# Residue Substitutions in a 65-Residue Minibinder Against Superoxide Dismutase [Cu-Zn]

The target was superoxide dismutase [Cu-Zn] from *Paenibacillus*.

Target sequence: MKSLKIVVTVSLGLLVLTGCQSVKSTATAEAGSTPPLEVTLIGASGQTVGMAQLAAAPEGVQIDLQVSGLTPGAHGFHIHEKAACDAPTFDSAGAHFNPMHKEHGFLNPKGAHAGDLPNLVVDEQGNGRLSTVTKSVVLLPDKPNSLFKPGGTSLVIHEKADDLKTDPSGNSGKRIACGAVK

Starting binder sequence: DEKLMEEFYELFKIMPDEPLDKLVKEIDEGFVSGELKSVEDLLEYRNKQMKKQLKEYKKEHGLPQ

The predicted pose of the binder on its target:
């Protein structure tokens, strides 16, 4: 009879588990930030060949690309006008993303496409990385140069190097990988 | 910068292949090493190299700067 009163008092004290809610401190720092968009790239057989991360940057869009299982050397890497990656040819991706109606190439006086990017260099092990920022495109949906414009966009890797000057594709050859941006 | 590239192009009537091929290779290597980090860095490097090549060409051919 006398021991029952002590147990009830202790139970009320423990319900103030608000201290476990210190987890709130981790959420506040990230509440306003947009996580990077991940884009999986597939090859002609539908196999995964790479991953890209797209993030808003103060000076445009940051693109971080990693690939494996590609041939050594430089490969053209571009943004295309459609969010479609129908293997094996990736013709469904359409042309290079070009909302400002320019010619191909950073070394062309009439260039460049908004979708023009530096080459991806692949090492002798078939691995490649590219980290870059471009001001030519945006993630905000209401711009003519948006990666999320109606119909979306895609990331496409070509078989050969982009010469950075020759319209329409820098002589970069066939499309060997594609990832839809959606 | 468009004006610079038009001057370069006009002097040769077409973009010369050898100097531009070398420039492409240097750009590719710059992104591999991390010396180039953005498309803007690429364009700035291009402009410097094209100005240099135009200056050397004009000097070699006795043309006014």
């Amino acid at each position: 009879m006398k021991s029952l009163k002590i147990v009830v008092t202790v139970s009320l004290g423990l319900l103030v588990l608000t201290g476990c809610q210190s987890v709130k401190s981790t959420a506040t720092a990230e509440a306003g930030s947009t996580p990077p968009l991940e884009v999986t790239l597939i090859g002609a057989s539908g196999q995964t060949v790479g991953m890209a991360q797209l993030a808003a940057a103060p000076e445009g869009v940051q693109i971080d690309l990693q690939v494996s299982g590609l041939t050594p050397g430089a490969h053209g890497f571009h943004i295309h006008e459609k969010a479609a990656c129908d293997a094996p040819t990736f013709d469904s991706a359409g042309a290079h993303f070009n909302p400002m109606h320019k010619e191909h190439g950073f070394l062309n006086p009439k260039g460049a496409h908004a979708g023009d990017l530096p080459n991806l260099v692949v090492d002798e092990q078939g691995n490649g990385r590219l980290s870059t920022v471009t001001k030519s495109v945006v993630l905000l949906p209401d711009k003519p140069n948006s990666l999320f414009k109606p119909g979306g966009t895609s990331l496409v890797i070509h078989e050969k190097a982009d010469d950075l000057k020759t319209d329409p594709s820098g002589n970069s050859g066939k499309r060997i990988a594609c990832g839809a941006v959606k | 910068d468009e004006k610079l590239m038009e001057e370069f192009y006009e002097l040769f009537k077409i973009m010369p292949d050898e100097p531009l091929d070398k420039l492409v290779k240097e750009i590719d290597e710059g992104f591999v090493s991390g010396e180039l980090k953005s498309v803007e860095d690429l364009l700035e490097y291009r402009n410097k190299q094209m100005k240099k090549q135009l200056k050397e060409y004009k000097k070699e051919h006795g043309l006014p700067q």

All structures and binding effects described here were computed, not measured, and experiments might show something different.

## 1. Asp28 to Leu and Leu42 to Phe

This design carried two substitutions in the binder, Asp28 to Leu in helix 2 and Leu42 to Phe in helix 3. It was predicted to diminish binding severely relative to the parent sequence, here the starting sequence, which was therefore kept. In the parent, Asp28 hydrogen-bonded to target Asn119 and also touched target Val121, while Leu42 lay against target Phe106. With both changes, the model could not place either new side chain with confidence. Leucine cannot replace the polar, charged group of Asp28, which may have contributed, but the pair was not separated here.

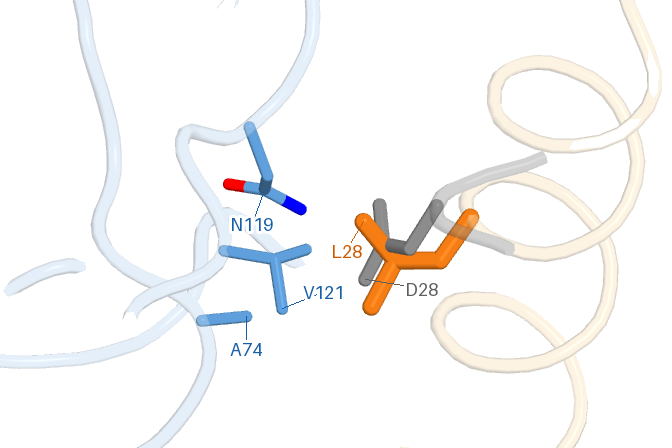
Close-up of Asp28 to Leu, laid onto the earlier design's pose, with the old side chain in gray, the new one in orange and target residues Ala74, Asn119 and Val121 in blue. In every panel, a dashed line is a polar contact in that particular model; some don't hold up in repeat predictions, and the text doesn't count them.

## 2. Val24 to Ala and Gln49 to Phe

The next design combined Val24 to Ala in helix 2 with Gln49 to Phe in helix 3. Its predicted effect was positive, and it became the new parent sequence. Ala24 still rested against target Leu164, as Val24 had. Residue 49 had no lasting contact with the target before or after. Elsewhere, binder Phe8 now met target Pro109, Tyr9 reached Lys110 and Phe12 reached Asn108, whereas Met5 kept only Pro109 and Asp28 lost Val121. The smaller alanine may have suited the surface near Leu164, but the contacts do not show which substitution deserves the credit.

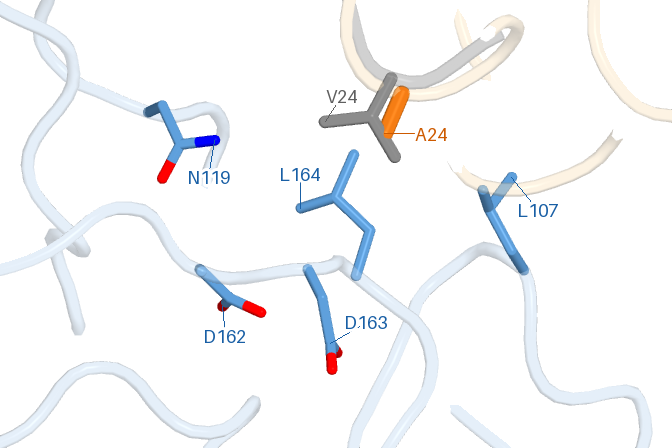
Close-up of Val24 to Ala, with target residues Leu107, Asn119, Asp162, Asp163 and Leu164.

## 3. Asp28 to Pro and Arg46 to Phe

Here Asp28 to Pro in helix 2 was paired with Arg46 to Phe in helix 3. The design was expected to reduce affinity greatly, so the parent sequence stayed in place. Asp28 had been hydrogen-bonded to target Asn119. The side chain of Arg46 had bonded to the backbone of target Phe106 and lain against Leu107. Neither replacement could be placed confidently. Both substitutions removed charged side chains that made hydrogen bonds, a plausible reason for the loss, though their separate shares remained unknown.

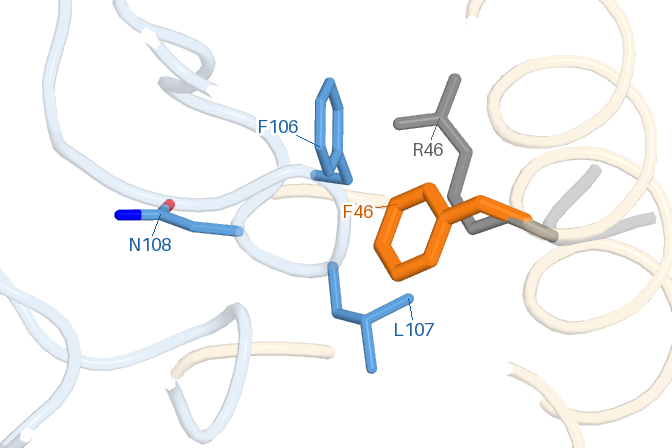
Close-up of Arg46 to Phe, laid onto the earlier design's pose, with target residues Phe106, Leu107 and Asn108.

## 4. Leu20 to Met and Leu42 to Phe

Leu20 to Met in helix 2 was joined by Leu42 to Phe in helix 3. The predicted effect was negative, and the parent sequence was retained. On paper, the contacts had grown: Met20 touched target Leu107 as well as Lys165, and Phe42 added Leu107 and Leu164 to its existing partner, Phe106. Binder Asp17, however, lost its contact with target Lys165. That may have cost a favorable pairing of opposite charges, although the contacts do not settle the matter.

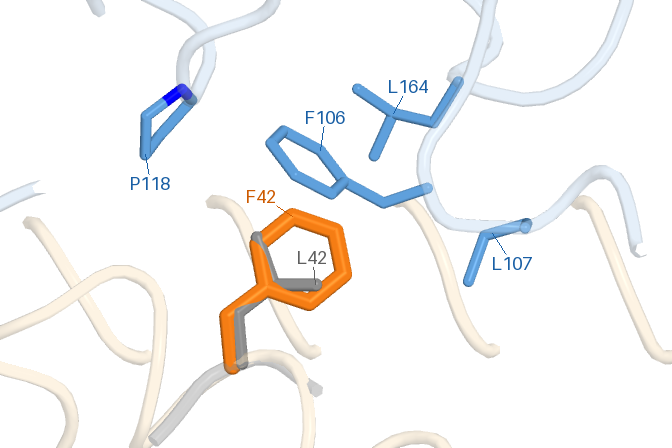
Close-up of Leu42 to Phe, with target residues Phe106, Leu107, Pro118 and Leu164.

## 5. Ile27 to Leu and Leu43 to Ala

With Ile27 to Leu in helix 2 and Leu43 to Ala in helix 3, predicted binding was essentially unchanged. The parent sequence was carried forward. Ile27 had rested against target Leu164; Leu27 made only marginal contact with Leu107 and Leu164. Ala43, being smaller, no longer had a lasting contact with target Phe106. Meanwhile, binder Tyr9 gained a hydrogen bond to target Glu103, and the backbone of Lys37 bonded to that of Val133. These gains may have offset the losses, but this cannot be confirmed from the contacts.

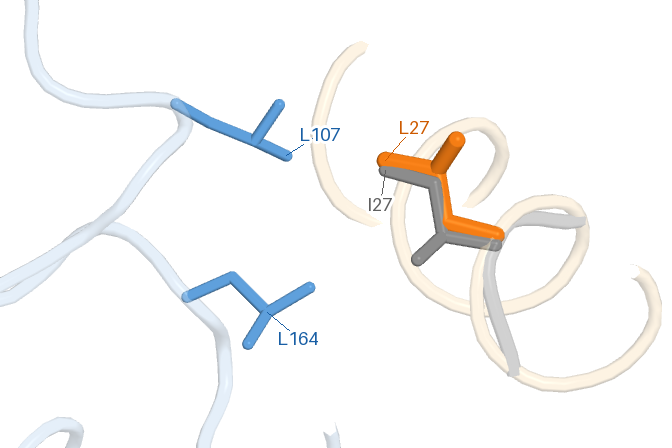
Close-up of Ile27 to Leu, with target residues Leu107 and Leu164.

## 6. Ala24 to Val and Leu42 to Phe

This design returned residue 24 in helix 2 from Ala to Val and again changed Leu42 in helix 3 to Phe. It was predicted to diminish binding, leaving the parent sequence in place. Val24 touched target Leu164, just as Ala24 had, and Phe42 met both Phe106 and Leu164. Binder Ile27 lost Leu164, Phe12 lost Asn108 and Asp17 lost Lys165, while Asp28 regained Val121. The bulkier residues may have crowded the area around Leu164, but the effect belonged to the pair.

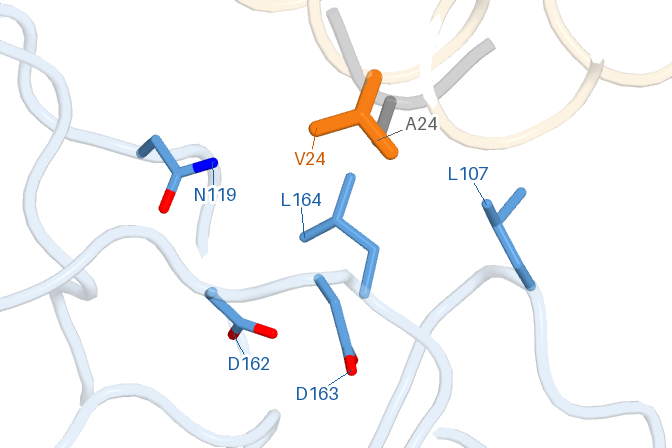
Close-up of Ala24 to Val, with target residues Leu107, Asn119, Asp162, Asp163 and Leu164.

## 7. Leu42 to Phe

Tested alone, Leu42 to Phe in helix 3 was expected to leave affinity about the same, and the parent sequence did not change. Phe42 kept target Phe106 and added Leu107 and Leu164, but binder Ile27 gave up its contact with Leu164. One hydrophobic contact may simply have replaced another. This result also suggested that Phe42 by itself did not account for the losses seen when it accompanied Met20 or Val24; the partner or the combination was more likely involved.

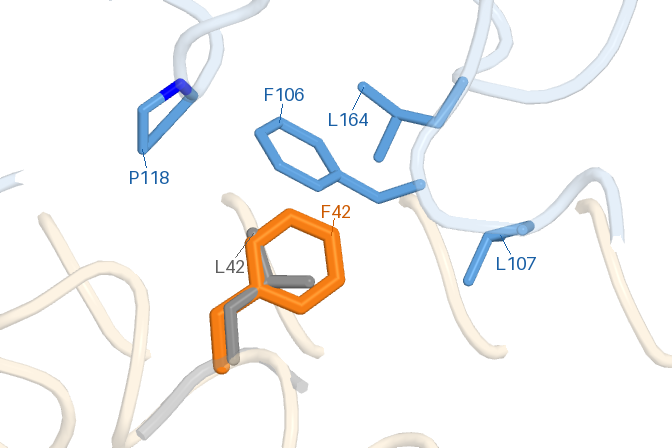
Close-up of Leu42 to Phe as a single substitution, with target residues Phe106, Leu107, Pro118 and Leu164.

## 8. Ala24 to Met and Arg46 to Phe

Ala24 to Met in helix 2 and Arg46 to Phe in helix 3 gave a strongly negative predicted effect. The parent sequence was kept. Met24 reached target Asp163 in addition to Leu164. Phe46 still lay against Leu107 but lost the side-chain hydrogen bond that Arg46 had made to the backbone of Phe106. Phenylalanine cannot supply that polar interaction, which may explain part of the drop; the longer side chain at 24 may have added to it.

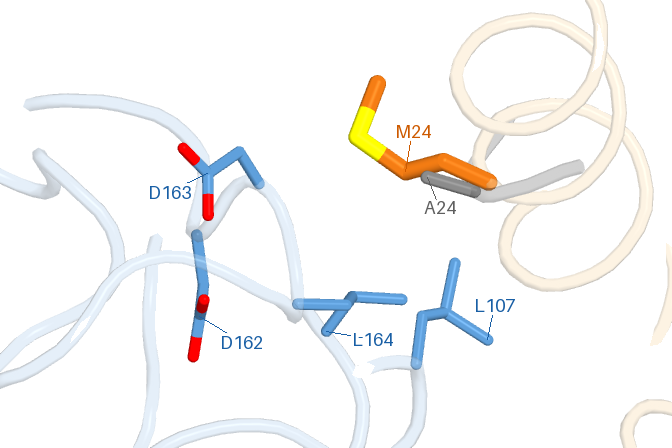
Close-up of Ala24 to Met, with target residues Leu107, Asp162, Asp163 and Leu164.

## 9. Met5 to Phe and Leu43 to Lys

Met5 to Phe in helix 1 and Leu43 to Lys in helix 3 were together expected to reduce affinity, so the parent sequence remained. Phe5 had no lasting contact with the target, whereas Met5 had touched Pro109. Lys43 only grazed Phe106, where Leu43 had rested firmly. Binder Phe8, Tyr9 and Phe12 also lost contacts with target Pro109, Lys110 and Lys165, respectively. A charged lysine is probably a poorer match than leucine for the hydrophobic ring of Phe106, though Phe5 may have contributed equally.

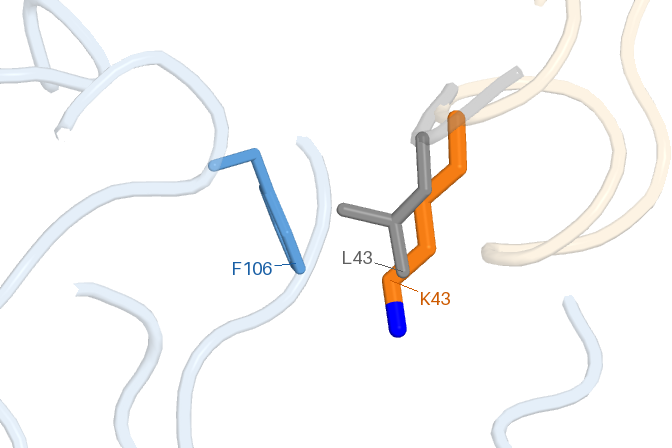
Close-up of Leu43 to Lys, with target residue Phe106.

## 10. Asp17 to Tyr and Asp21 to Trp

Two acidic residues of helix 2 were replaced here, Asp17 by Tyr and Asp21 by Trp. The design was predicted to diminish binding by a large margin, and the parent sequence was retained. Asp17 had lain against target Lys165, and Asp21 had formed a salt bridge with the same lysine. The model gave no trustworthy placement for either aromatic replacement. Removing both negative charges near a positive target residue is a likely reason for the loss, but the share of each was not resolved.

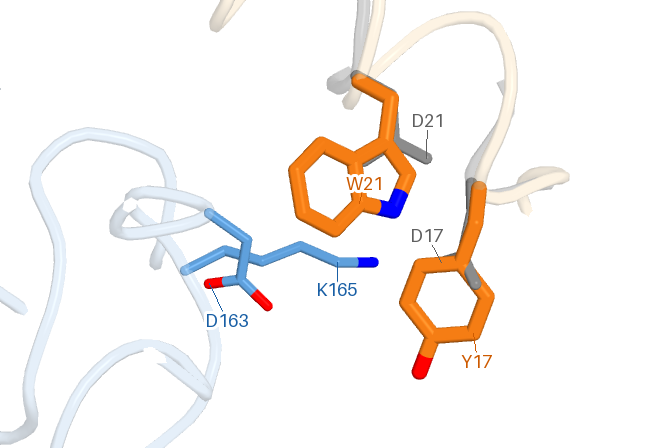
Close-up of Asp17 to Tyr and Asp21 to Trp, with target residues Asp163 and Lys165.

## 11. Arg46 to Leu

Arg46 to Leu in helix 3, made alone, had a strongly negative predicted effect. The parent sequence was unchanged. Leu46 touched target Phe106 and Leu107, so hydrophobic contact was not lacking. What disappeared was the side-chain hydrogen bond from Arg46 to the backbone of Phe106, and this loss of polarity is the likeliest explanation. Binder Phe12 and Asp17 also lost contacts with target Asn108 and Lys165.

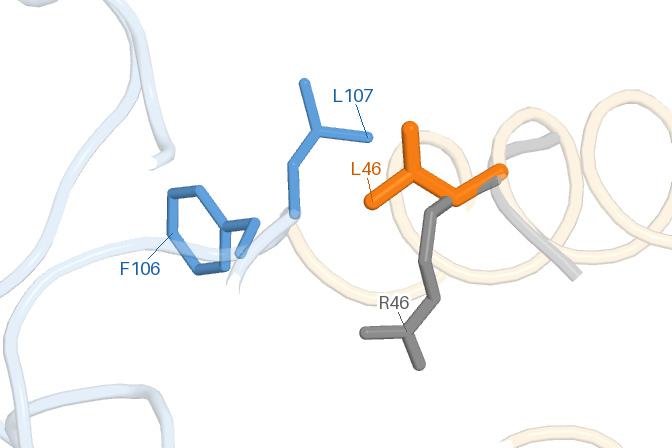
Close-up of Arg46 to Leu, with target residues Phe106 and Leu107.

## 12. Ala24 to Asp and Asp28 to Tyr

Ala24 to Asp was combined with Asp28 to Tyr, both in helix 2. Affinity was expected to fall sharply, and the parent sequence was kept. Ala24 had rested against target Leu164, and Asp28 had hydrogen-bonded to Asn119. Neither new side chain was placed with confidence. The pair put a charge where a hydrophobic contact had been and removed one where a hydrogen bond had been, which may underlie the result.

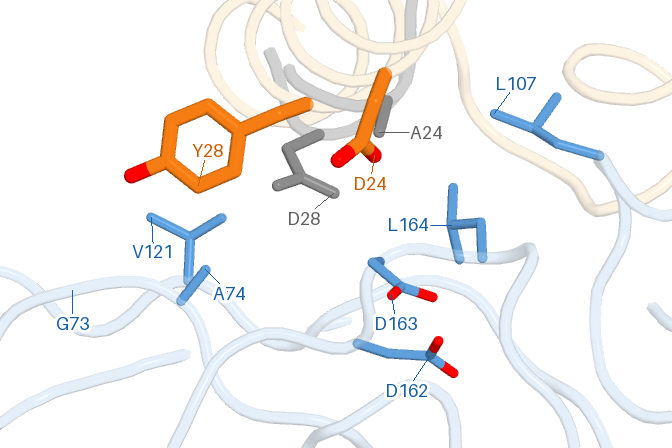
Close-up of Ala24 to Asp and Asp28 to Tyr, with target residues Gly73, Ala74, Leu107, Val121, Asp162, Asp163 and Leu164.

## 13. Phe8 to Tyr

Phe8 to Tyr in helix 1 brought no meaningful change in predicted binding, and the parent sequence was carried on. Tyr8 lay against target Pro109, exactly as Phe8 had. The aromatic ring was preserved and the added hydroxyl found no new partner on the target, which fits the neutral result.

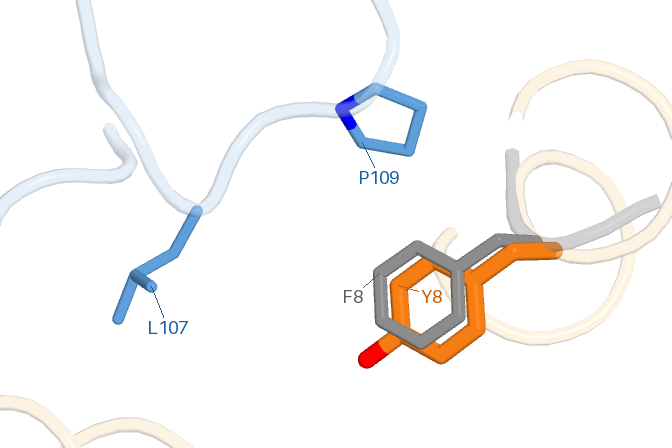
Close-up of Phe8 to Tyr, with target residues Leu107 and Pro109.

## 14. Leu23 to Trp

Leu23 to Trp in helix 2 was predicted to diminish binding, so the parent sequence stayed. Trp23 retained the contact with target Leu107. Binder Tyr9 even gained a hydrogen bond to Glu103, and the backbones of Lys37 and Val133 became bonded. The contacts therefore do not explain the loss; the much larger tryptophan may have fitted poorly, but that is only an inference.

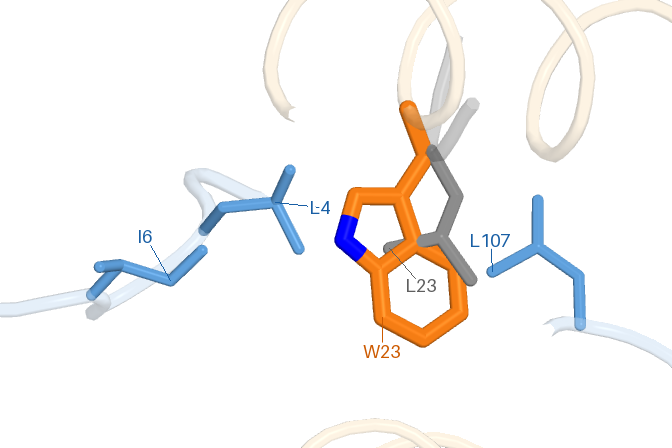
Close-up of Leu23 to Trp, with the old binder laid onto the new pose and target residues Leu4, Ile6 and Leu107.

## 15. Phe12 to Tyr

Phe12 to Tyr in helix 1 was predicted to boost binding, and the design became the new parent sequence. Phe12 had rested against target Asn108, Pro109 and Lys165. Tyr12 kept the first two and used its side chain to hydrogen-bond to the backbone of Lys165. Tyrosine retains an aromatic ring while adding a polar hydroxyl, a combination that probably suited this mixed surface.

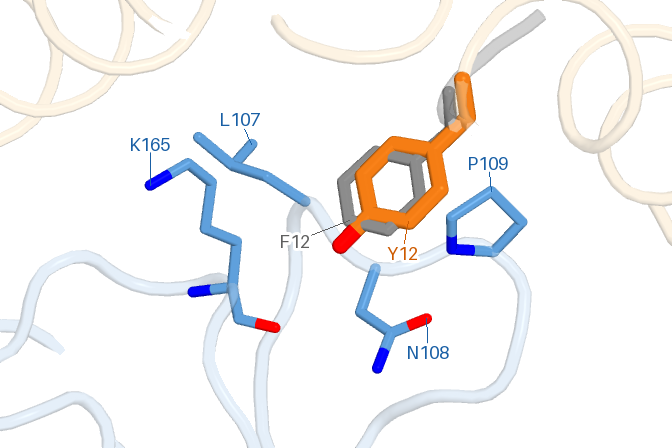
Close-up of Phe12 to Tyr, with target residues Leu107, Asn108, Pro109 and Lys165.

## 16. Ser38 to Asn

Ser38 to Asn, in the loop before helix 3, was expected to leave affinity about the same. The parent sequence was retained. Ser38 had made slight contact with target Thr132 and Val133; the side chain of Asn38 hydrogen-bonded to the backbone of Val133. The backbone of binder Val39 also bonded to Thr132, but Leu43 lost Phe106. The new polar contacts may have been balanced by that hydrophobic loss.

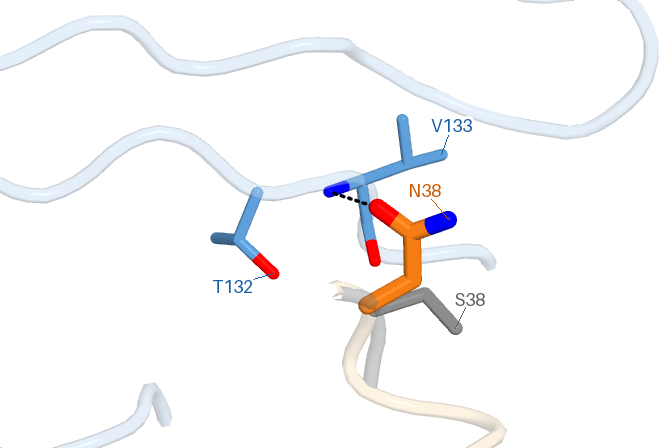
Close-up of Ser38 to Asn, with target residues Thr132 and Val133.

## The final sequence

The best design carried Val24 to Ala, Gln49 to Phe and Phe12 to Tyr. Its predicted binding was far better than that of the starting sequence, and its modelled interface was confident.

Final binder sequence: DEKLMEEFYELYKIMPDEPLDKLAKEIDEGFVSGELKSVEDLLEYRNKFMKKQLKEYKKEHGLPQ

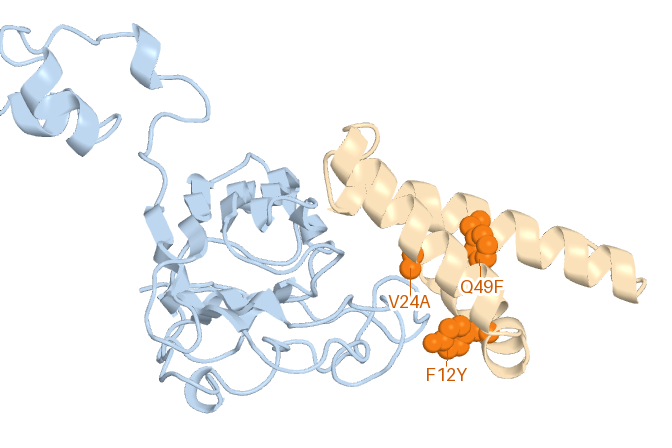
The whole final complex, with the target in pale blue, the binder in pale orange and the side chains that differ from the start as orange spheres.

## What this target wants from a binder

The predictions favored a binder that combined hydrophobic contacts with a few well-placed polar ones. Arg46 had the clearest support: leucine alone was strongly unfavorable despite good contact, so a side chain able to hydrogen-bond to the backbone of target Phe106 appeared necessary. Phenylalanine there also accompanied large losses, though never alone.

Acidic residues were favored at 17 and 21, facing target Lys165, and at 28, beside target Asn119. Their replacements always came in pairs, so the importance of each position is likely but not proven. At 12, tyrosine was preferred to phenylalanine, whereas at 8 the two were equivalent.

Near target Leu164, small alanine at 24 looked best; valine, methionine and aspartate all accompanied losses, but always with a second substitution. The benefit of Phe49 was likewise never isolated. Leucine was preferred to tryptophan at 23, while 42 accepted leucine or phenylalanine. At 43, alanine was tolerated alongside Leu27, but lysine accompanied a loss alongside Phe5.

The predictions thus advised against giving up polar anchors for hydrophobic bulk, and against assuming that more contacts mean stronger binding.